# Side-chain swaps in a minibinder against a BTB domain-containing protein

The target was a BTB domain-containing protein from Heteroderinae.

Target sequence: MSKSASSLERMKHLLDTGIGADVHFLVGGGDEKELLPAHKVILMAASDVFAAMFPFDEENAKSAAAGTAKEVKPVEVPDVEAGAFKVMLSFIYADDLSGLNGDNAVVVLYAAKIYEVAGLIKACVDFPIWKLNNVFFALDRARFLEEEVLLLIN

Starting minibinder: MSEREKFVELYKKLRKEIEEAIEKGEKLDQYEALKDVLEIIVEEAVKTGNIEQAIKNLKQLEKMLKRIQ

Here is the predicted structure of the unmutated complex.
């Protein structure tokens, strides 16, 4: 590993290679399932949900000390699309939003909500995922739509 | 049916389905997240006026809801 590589590049390398992974996620459903390696300590630093998911396990620690290995089962995440989970991981590891677009913003937002990744929630809301049109034109339509939605909600 | 009417009709349908699922209490974290996403879709539709995109977003949320059920 080059000493000139940034910390973000080194983190992205860990994600891309899975080197040192201590957890796997089986993400998505049907033919779209993917097994994704990850690192508990990095996830726990970014998300209270992940922190609660991976508490210290005294039984596993005793088993590791005794030289006996337990088979590690993947964490199943059938309700999150694999692509959305990958965008979330890229953000957690490296602040990388290059995979976020108008086609996946809703599913990425769902993943961010489930795992309480506040920075990603904000990025989804701030990213012009609702905007495939000119921003100036969108502001004019927002005022019109706001009046209609308020009438219906009330 | 206008785009506004389509948006409102789909919104009301999805809101009702999500609220009913929350009352049942199963998979609460997932349905609460879907409720939050639904509310964000509405807020952004109001801010941007992009009702066509908002309808597409609601349809994607509908697919997600069916996957959980």
């Amino acid at each position: 590993m080059s000493k000139s590589a940034s910390s973000l590049e080194r983190m992205k390398h860990l994600l891309d290679t899975g080197i040192g992974a201590d957890v796997h996620f089986l993400v998505g459903g049907g033919d779209e399932k993917e097994l994704l390696p990850a690192h508990k300590v990095i996830l726990m630093a970014a998300s209270d949900v992940f922190a609660a998911m991976f508490p210290f396990d005294e039984e596993n620690a005793k088993s590791a000390a005794a030289g006996t290995a337990k088979e590690v089962k993947p964490v199943e995440v059938p309700d999150v699309e694999a692509g959305a989970f990958k965008v979330m991981l890229s953000f957690i590891y490296a602040d990388d939003l290059s995979g976020l677009n108008g086609d996946n913003a809703v599913v990425v937002l769902y993943a961010a909500k489930i795992y309480e990744v506040a920075g990603l929630i904000k990025a989804c809301v701030d990213f012009p995922i609702w905007k495939l049109n000119n921003v100036f034109f969108a502001l004019d339509r927002a005022r019109f739509l706001e009046e209609e939605v308020l009438l219906l909600i009330n | 049916m206008s785009e506004r009417e389509k948006f409102v009709e789909l919104y009301k349908k999805l809101r009702k389905e999500i609220e009913e699922a929350i009352e049942k209490g199963e998979k609460l974290d997932q349905y609460e997240a879907l409720k939050d996403v639904l509310e964000i879709i509405v807020e952004e539709a109001v801010k941007t006026g992009n009702i066509e995109q908002a309808i597409k977003n609601l349809k994607q949320l509908e697919k997600m809801l069916k996957r959980i059920q």

Every structure here is a computed model, and every binding outcome is a prediction drawn from those models, not a measurement.

## The end of helix 2 and the face of helix 3

The first variant carried T48K, at the end of the binder's helix 2, and predicted binding was reduced. Threonine had rested against target W130. Lysine kept that contact and reached target K131, so neighbouring positive charges may have been the cost. The starting design remained the running best.

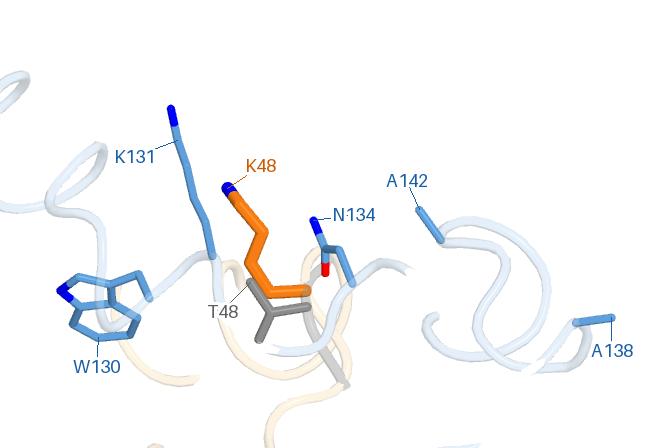
T48K near target W130 and K131, with the old side chain in gray, the new one in orange and target residues in blue. In every panel, a dashed line is a polar contact in that particular model; the description keeps to bonds found in a majority of the models.

With Q60K and R67S together in helix 3, predicted binding was greatly reduced. Q60 had lain against target V106 and V107 and hydrogen-bonded to the backbone of target D103, while R67 had bonded to the backbone of target P78. The variant could not be placed reliably on the target, and neither swap could be blamed individually.

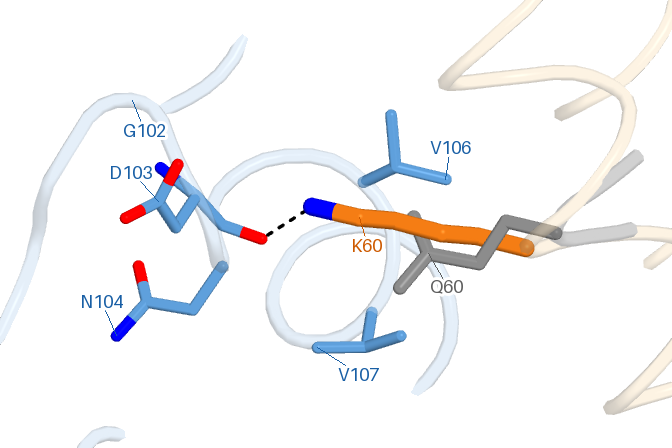
Q60K beside target D103, V106 and V107.

## Helix 1, the loop after helix 2 and the target's D79 patch

The variant combining R4Y in helix 1 with G49P in the loop was expected to be a weaker binder. Tyrosine gave up arginine's salt bridge to target E148 and found no lasting partner. Proline touched target F137 but, lacking a backbone NH, could not donate a hydrogen bond as glycine can, and the backbone bond to target R141 disappeared. Either loss could have mattered.

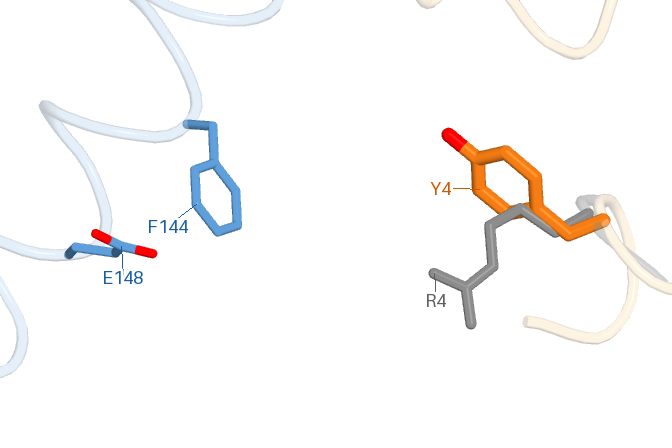
R4Y beside target F144 and E148.

Q30W, early in helix 2, reduced predicted binding. Glutamine had hydrogen-bonded to target D79. Tryptophan spread across target D79, Y110 and I114 without that bond, and binder I68 lost touch with target Y110. The extra nonpolar surface apparently did not make up for these losses.

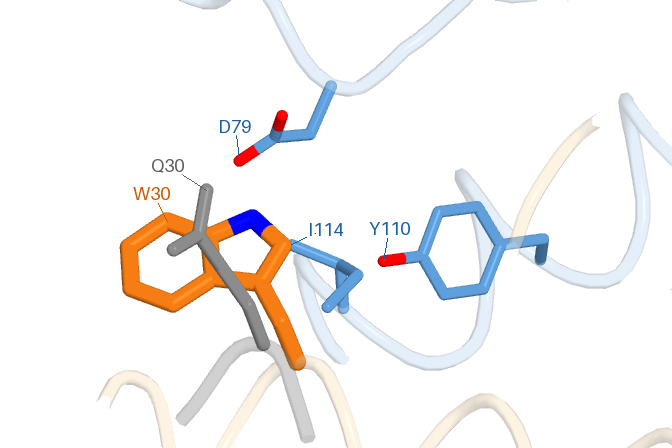
Q30W among target D79, Y110 and I114.

Pairing Q30K with T48S left predicted binding essentially unchanged, so the running best stood. Lysine replaced the hydrogen bond to target D79 with a salt bridge and also touched target I114, while serine only grazed target W130 and R141. Both swaps may have been harmless, or a gain may have cancelled a loss.

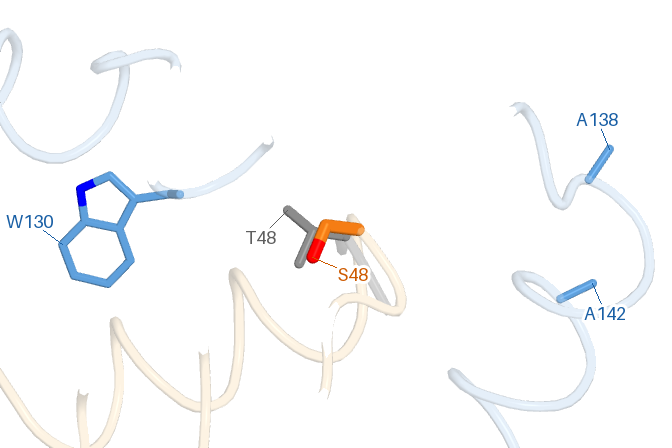
T48S near target W130, A138 and A142.

For R4E with A45V, predicted binding was also about the same. Glutamate traded the salt bridge with target E148 for one with target R141 and stayed against target F144, suggesting that this patch offered a partner for either charge. In helix 2, valine made fuller contact with target L145 than alanine had. Neither swap was kept.

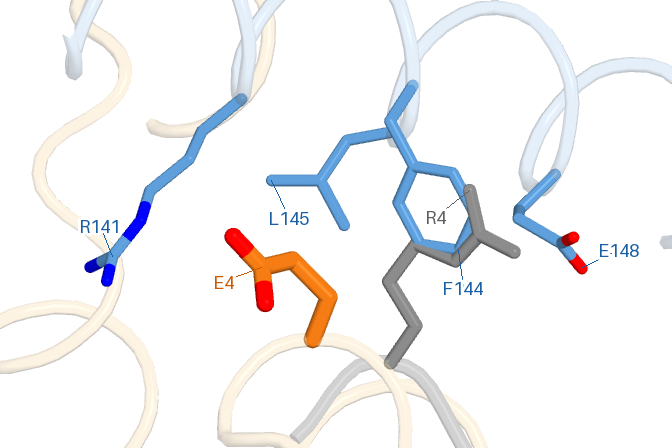
R4E among target R141, F144, L145 and E148.

## Around target Y110, W130 and the P78 loop

A33H, in helix 2, gave a variant expected to bind more weakly. Alanine's methyl group had nestled against target Y110 and I114. With histidine, the model yielded no trustworthy arrangement of the complex, perhaps because the ring needed more room than the site allowed.

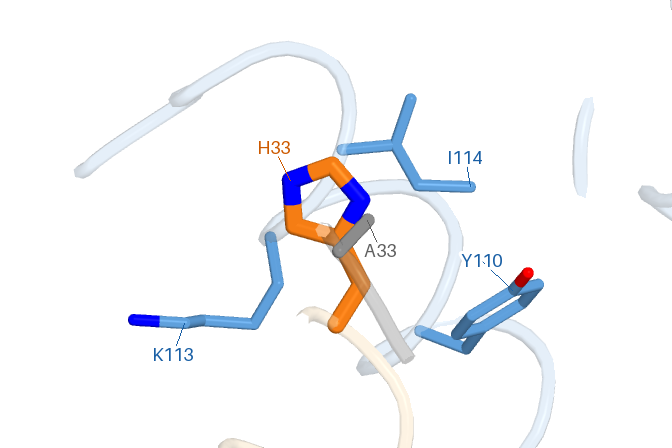
A33H beside target Y110, K113 and I114.

Predicted binding was little changed by N50H, in the loop between helices 2 and 3. Asparagine had touched target W130 and hydrogen-bonded to its backbone, whereas histidine leaned on target L132. The original bond therefore seemed dispensable, at least with another contact in its place. The swap was not adopted.

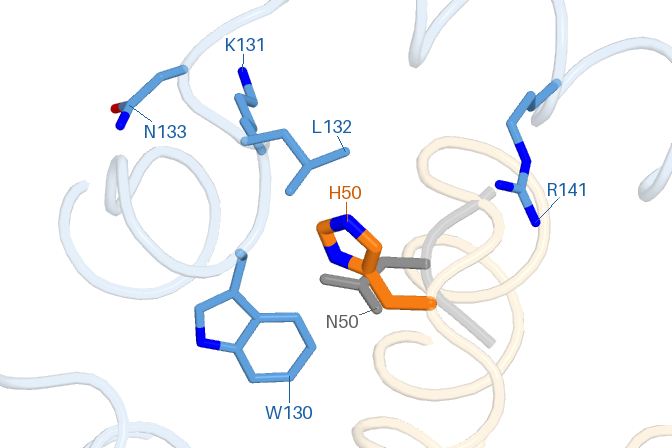
N50H near target W130, K131 and L132.

V37I in helix 2 and R67F in helix 3 together reduced predicted binding. Isoleucine kept valine's contacts with target L109 and Y110 and added K113. Phenylalanine lost the hydrogen bond to target P78 and lay across target G28, G29 and D79 through E81. The whole binder shifted, drawing its A33 away from target I114 and its I40 away from target L109 and V125. That displacement may explain the result, though either swap could have caused it.

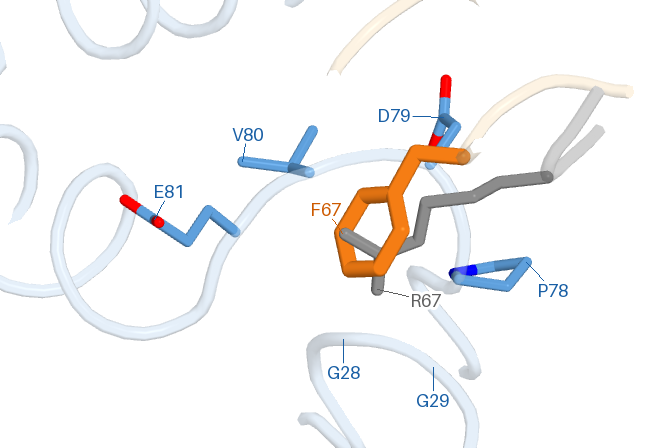
R67F beside target G28, G29, P78, D79 and E81.

The Q30V variant was expected to be a weaker binder. Valine touched target Y110 but left target D79, and binder I68 again lost its Y110 contact. Taken with tryptophan and lysine, this suggested that position 30 suited a flexible polar side chain able to reach the aspartate.

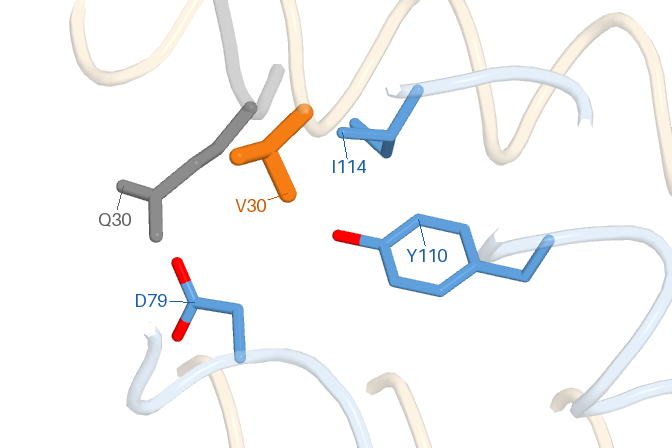
Q30V near target D79, Y110 and I114.

With A33M, predicted binding fell sharply. As with histidine, no dependable complex emerged to replace alanine's fit against target Y110 and I114. Methionine is nonpolar and flexible, so the likeliest problem shared by the two swaps was size.

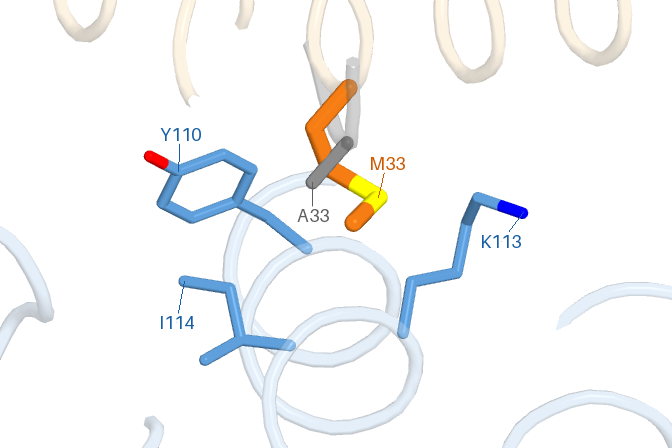
A33M beside target Y110, K113 and I114.

R67Y on its own reduced predicted binding. Tyrosine preserved the hydrogen bond to the backbone of target P78, added one to target G29 and touched target D79. The contacts did not explain the decline, although removing a positive charge near the acidic target residues D79 and E81 was a plausible cause.

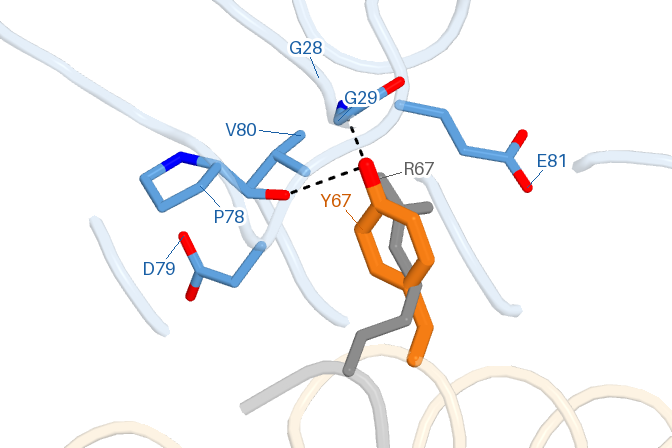
R67Y beside target G29, P78, D79 and E81.

N50K likewise gave a binder expected to be weaker. Lysine abandoned target W130 and merely brushed target K131. Histidine had lost the same hydrogen bond without penalty, so the likelier causes were the lack of a substitute contact and, as with T48K, a positive charge near target K131.

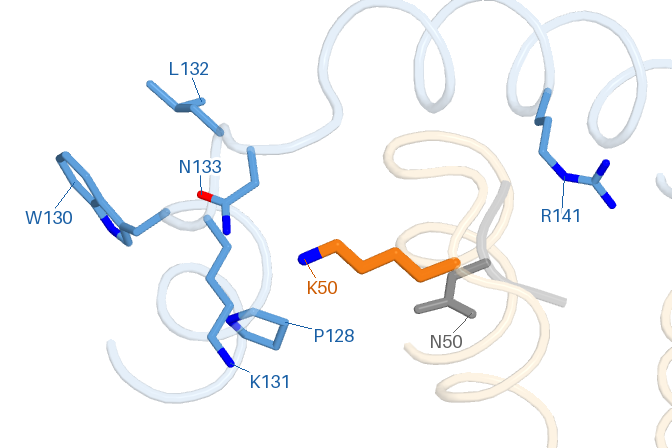
N50K near target W130, K131 and L132.

## The middle of helix 2 and the outer edges of the interface

E44Q, in helix 2, greatly improved predicted binding. Glutamate had lain against target W130, while glutamine hydrogen-bonded to the backbone of target V125 and touched target P128. An amide can donate a hydrogen bond to a backbone carbonyl, which a charged carboxylate cannot, and it is less costly to bury beside nonpolar residues. Binder K56 also gained a salt bridge to target D103. This variant became the running best.

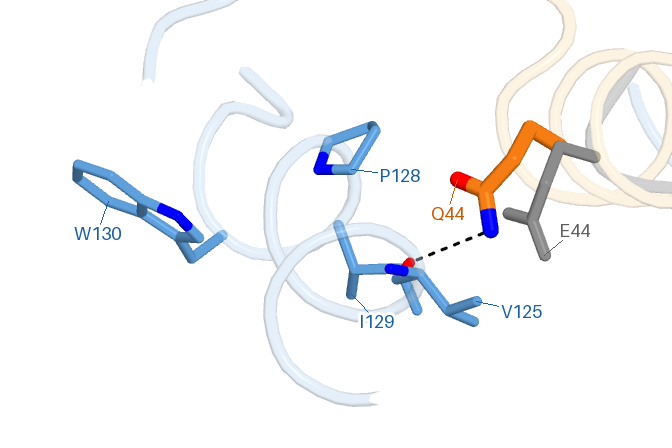
E44Q among target V125, P128, I129 and W130.

Adding K6E in helix 1 and I68L at the end of helix 3 produced a variant expected to be a stronger binder. Position 6 had no lasting target contact before or after. Isoleucine had rested on target Y110, whereas leucine only skimmed target D79. Elsewhere, binder E3 gained a salt bridge to target R141, and binder Q30 lost its hydrogen bond to target D79, which was evidently not essential. These contacts gave no clear explanation, and neither swap could be credited alone. Both joined E44Q in the new running best.

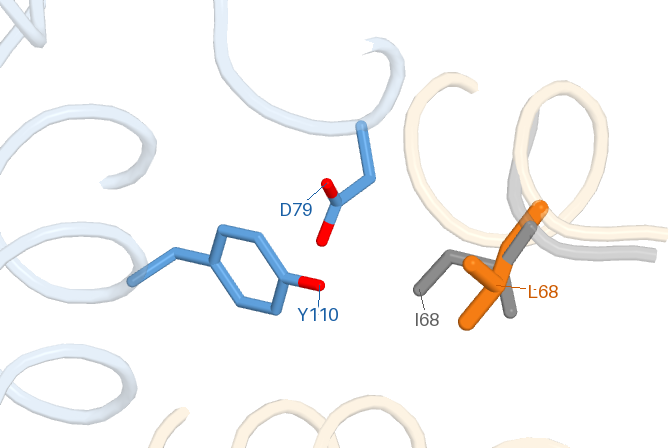
I68L near target D79 and Y110.

Against that running best, I40M in helix 2 with N57I in helix 3 greatly reduced predicted binding. I40 had sat against target L109 and V125, but methionine left V125 and touched target K113. Isoleucine at 57 kept asparagine's contact with target V106 and added W130, while binder Q60 came away from target V106 and V107. A disturbed hydrophobic fit was a reasonable inference, but the swaps' effects could not be separated.

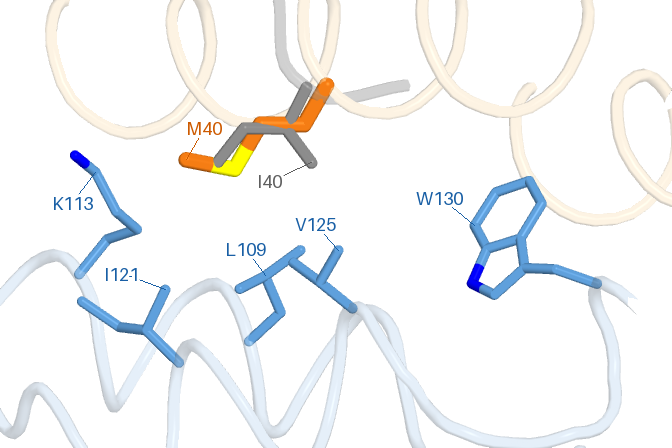
I40M among target L109, K113, V125 and W130.

R4E, now the only swap made to the running best, left predicted binding about unchanged. Once more, the salt bridge moved from target E148 to R141 while contact with target F144 persisted. This supported the idea that either charge could serve here, and arginine was retained.

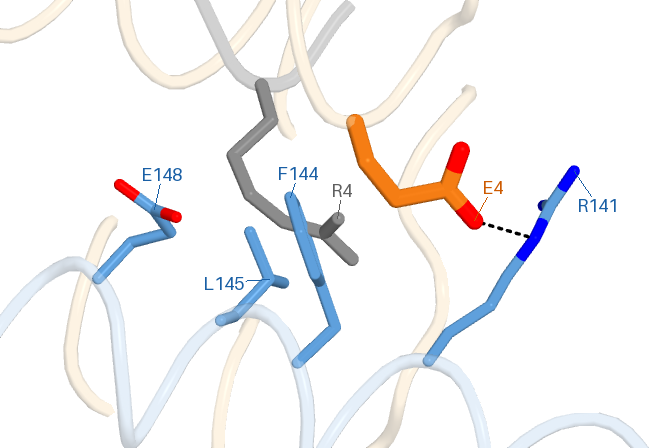
R4E beside target R141, F144 and E148.

## What this target wants from a binder

The best design overall carried K6E, E44Q and I68L. It was expected to be a much stronger binder than the starting design, and its interface was modelled with confidence.

Final design: MSEREEFVELYKKLRKEIEEAIEKGEKLDQYEALKDVLEIIVEQAVKTGNIEQAIKNLKQLEKMLKRLQ

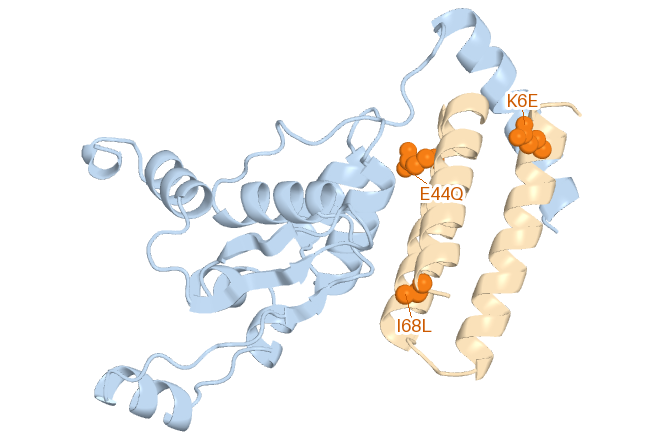
The whole final complex, with the target in pale blue, the binder in pale orange and side chains that differ from the start as orange spheres.

The predictions favored a snug, largely nonpolar face on helix 2. Binder A33, L34, V37, I40 and I41 covered target V106, L109, Y110, I114, V125 and W130, supported by Q60 and M64 from helix 3. Binder A45, V46 and I51 met target L145 and V149. Several of these positions were never varied, so their importance was inferred from contacts alone.

The clearest single-swap preferences were for a small side chain at binder position 33 and a neutral amide over an acid at 44. In the final model, Q44 lay against target W130 without the bond to V125, so shedding the charge may have mattered more than that bond.

Around this core, the predictions favored complementary charges: binder E3 with target R141, D36 with K113, K56 with D103 and R67 with E81. Binder position 4 accepted arginine or glutamate, and position 30 appeared to suit a long polar side chain. The predictions argued against bulk at 33, tryptophan or valine at 30, lysine at 48 or 50 near target K131, and an aromatic ring in place of R67, even when the new side chain touched more of the target.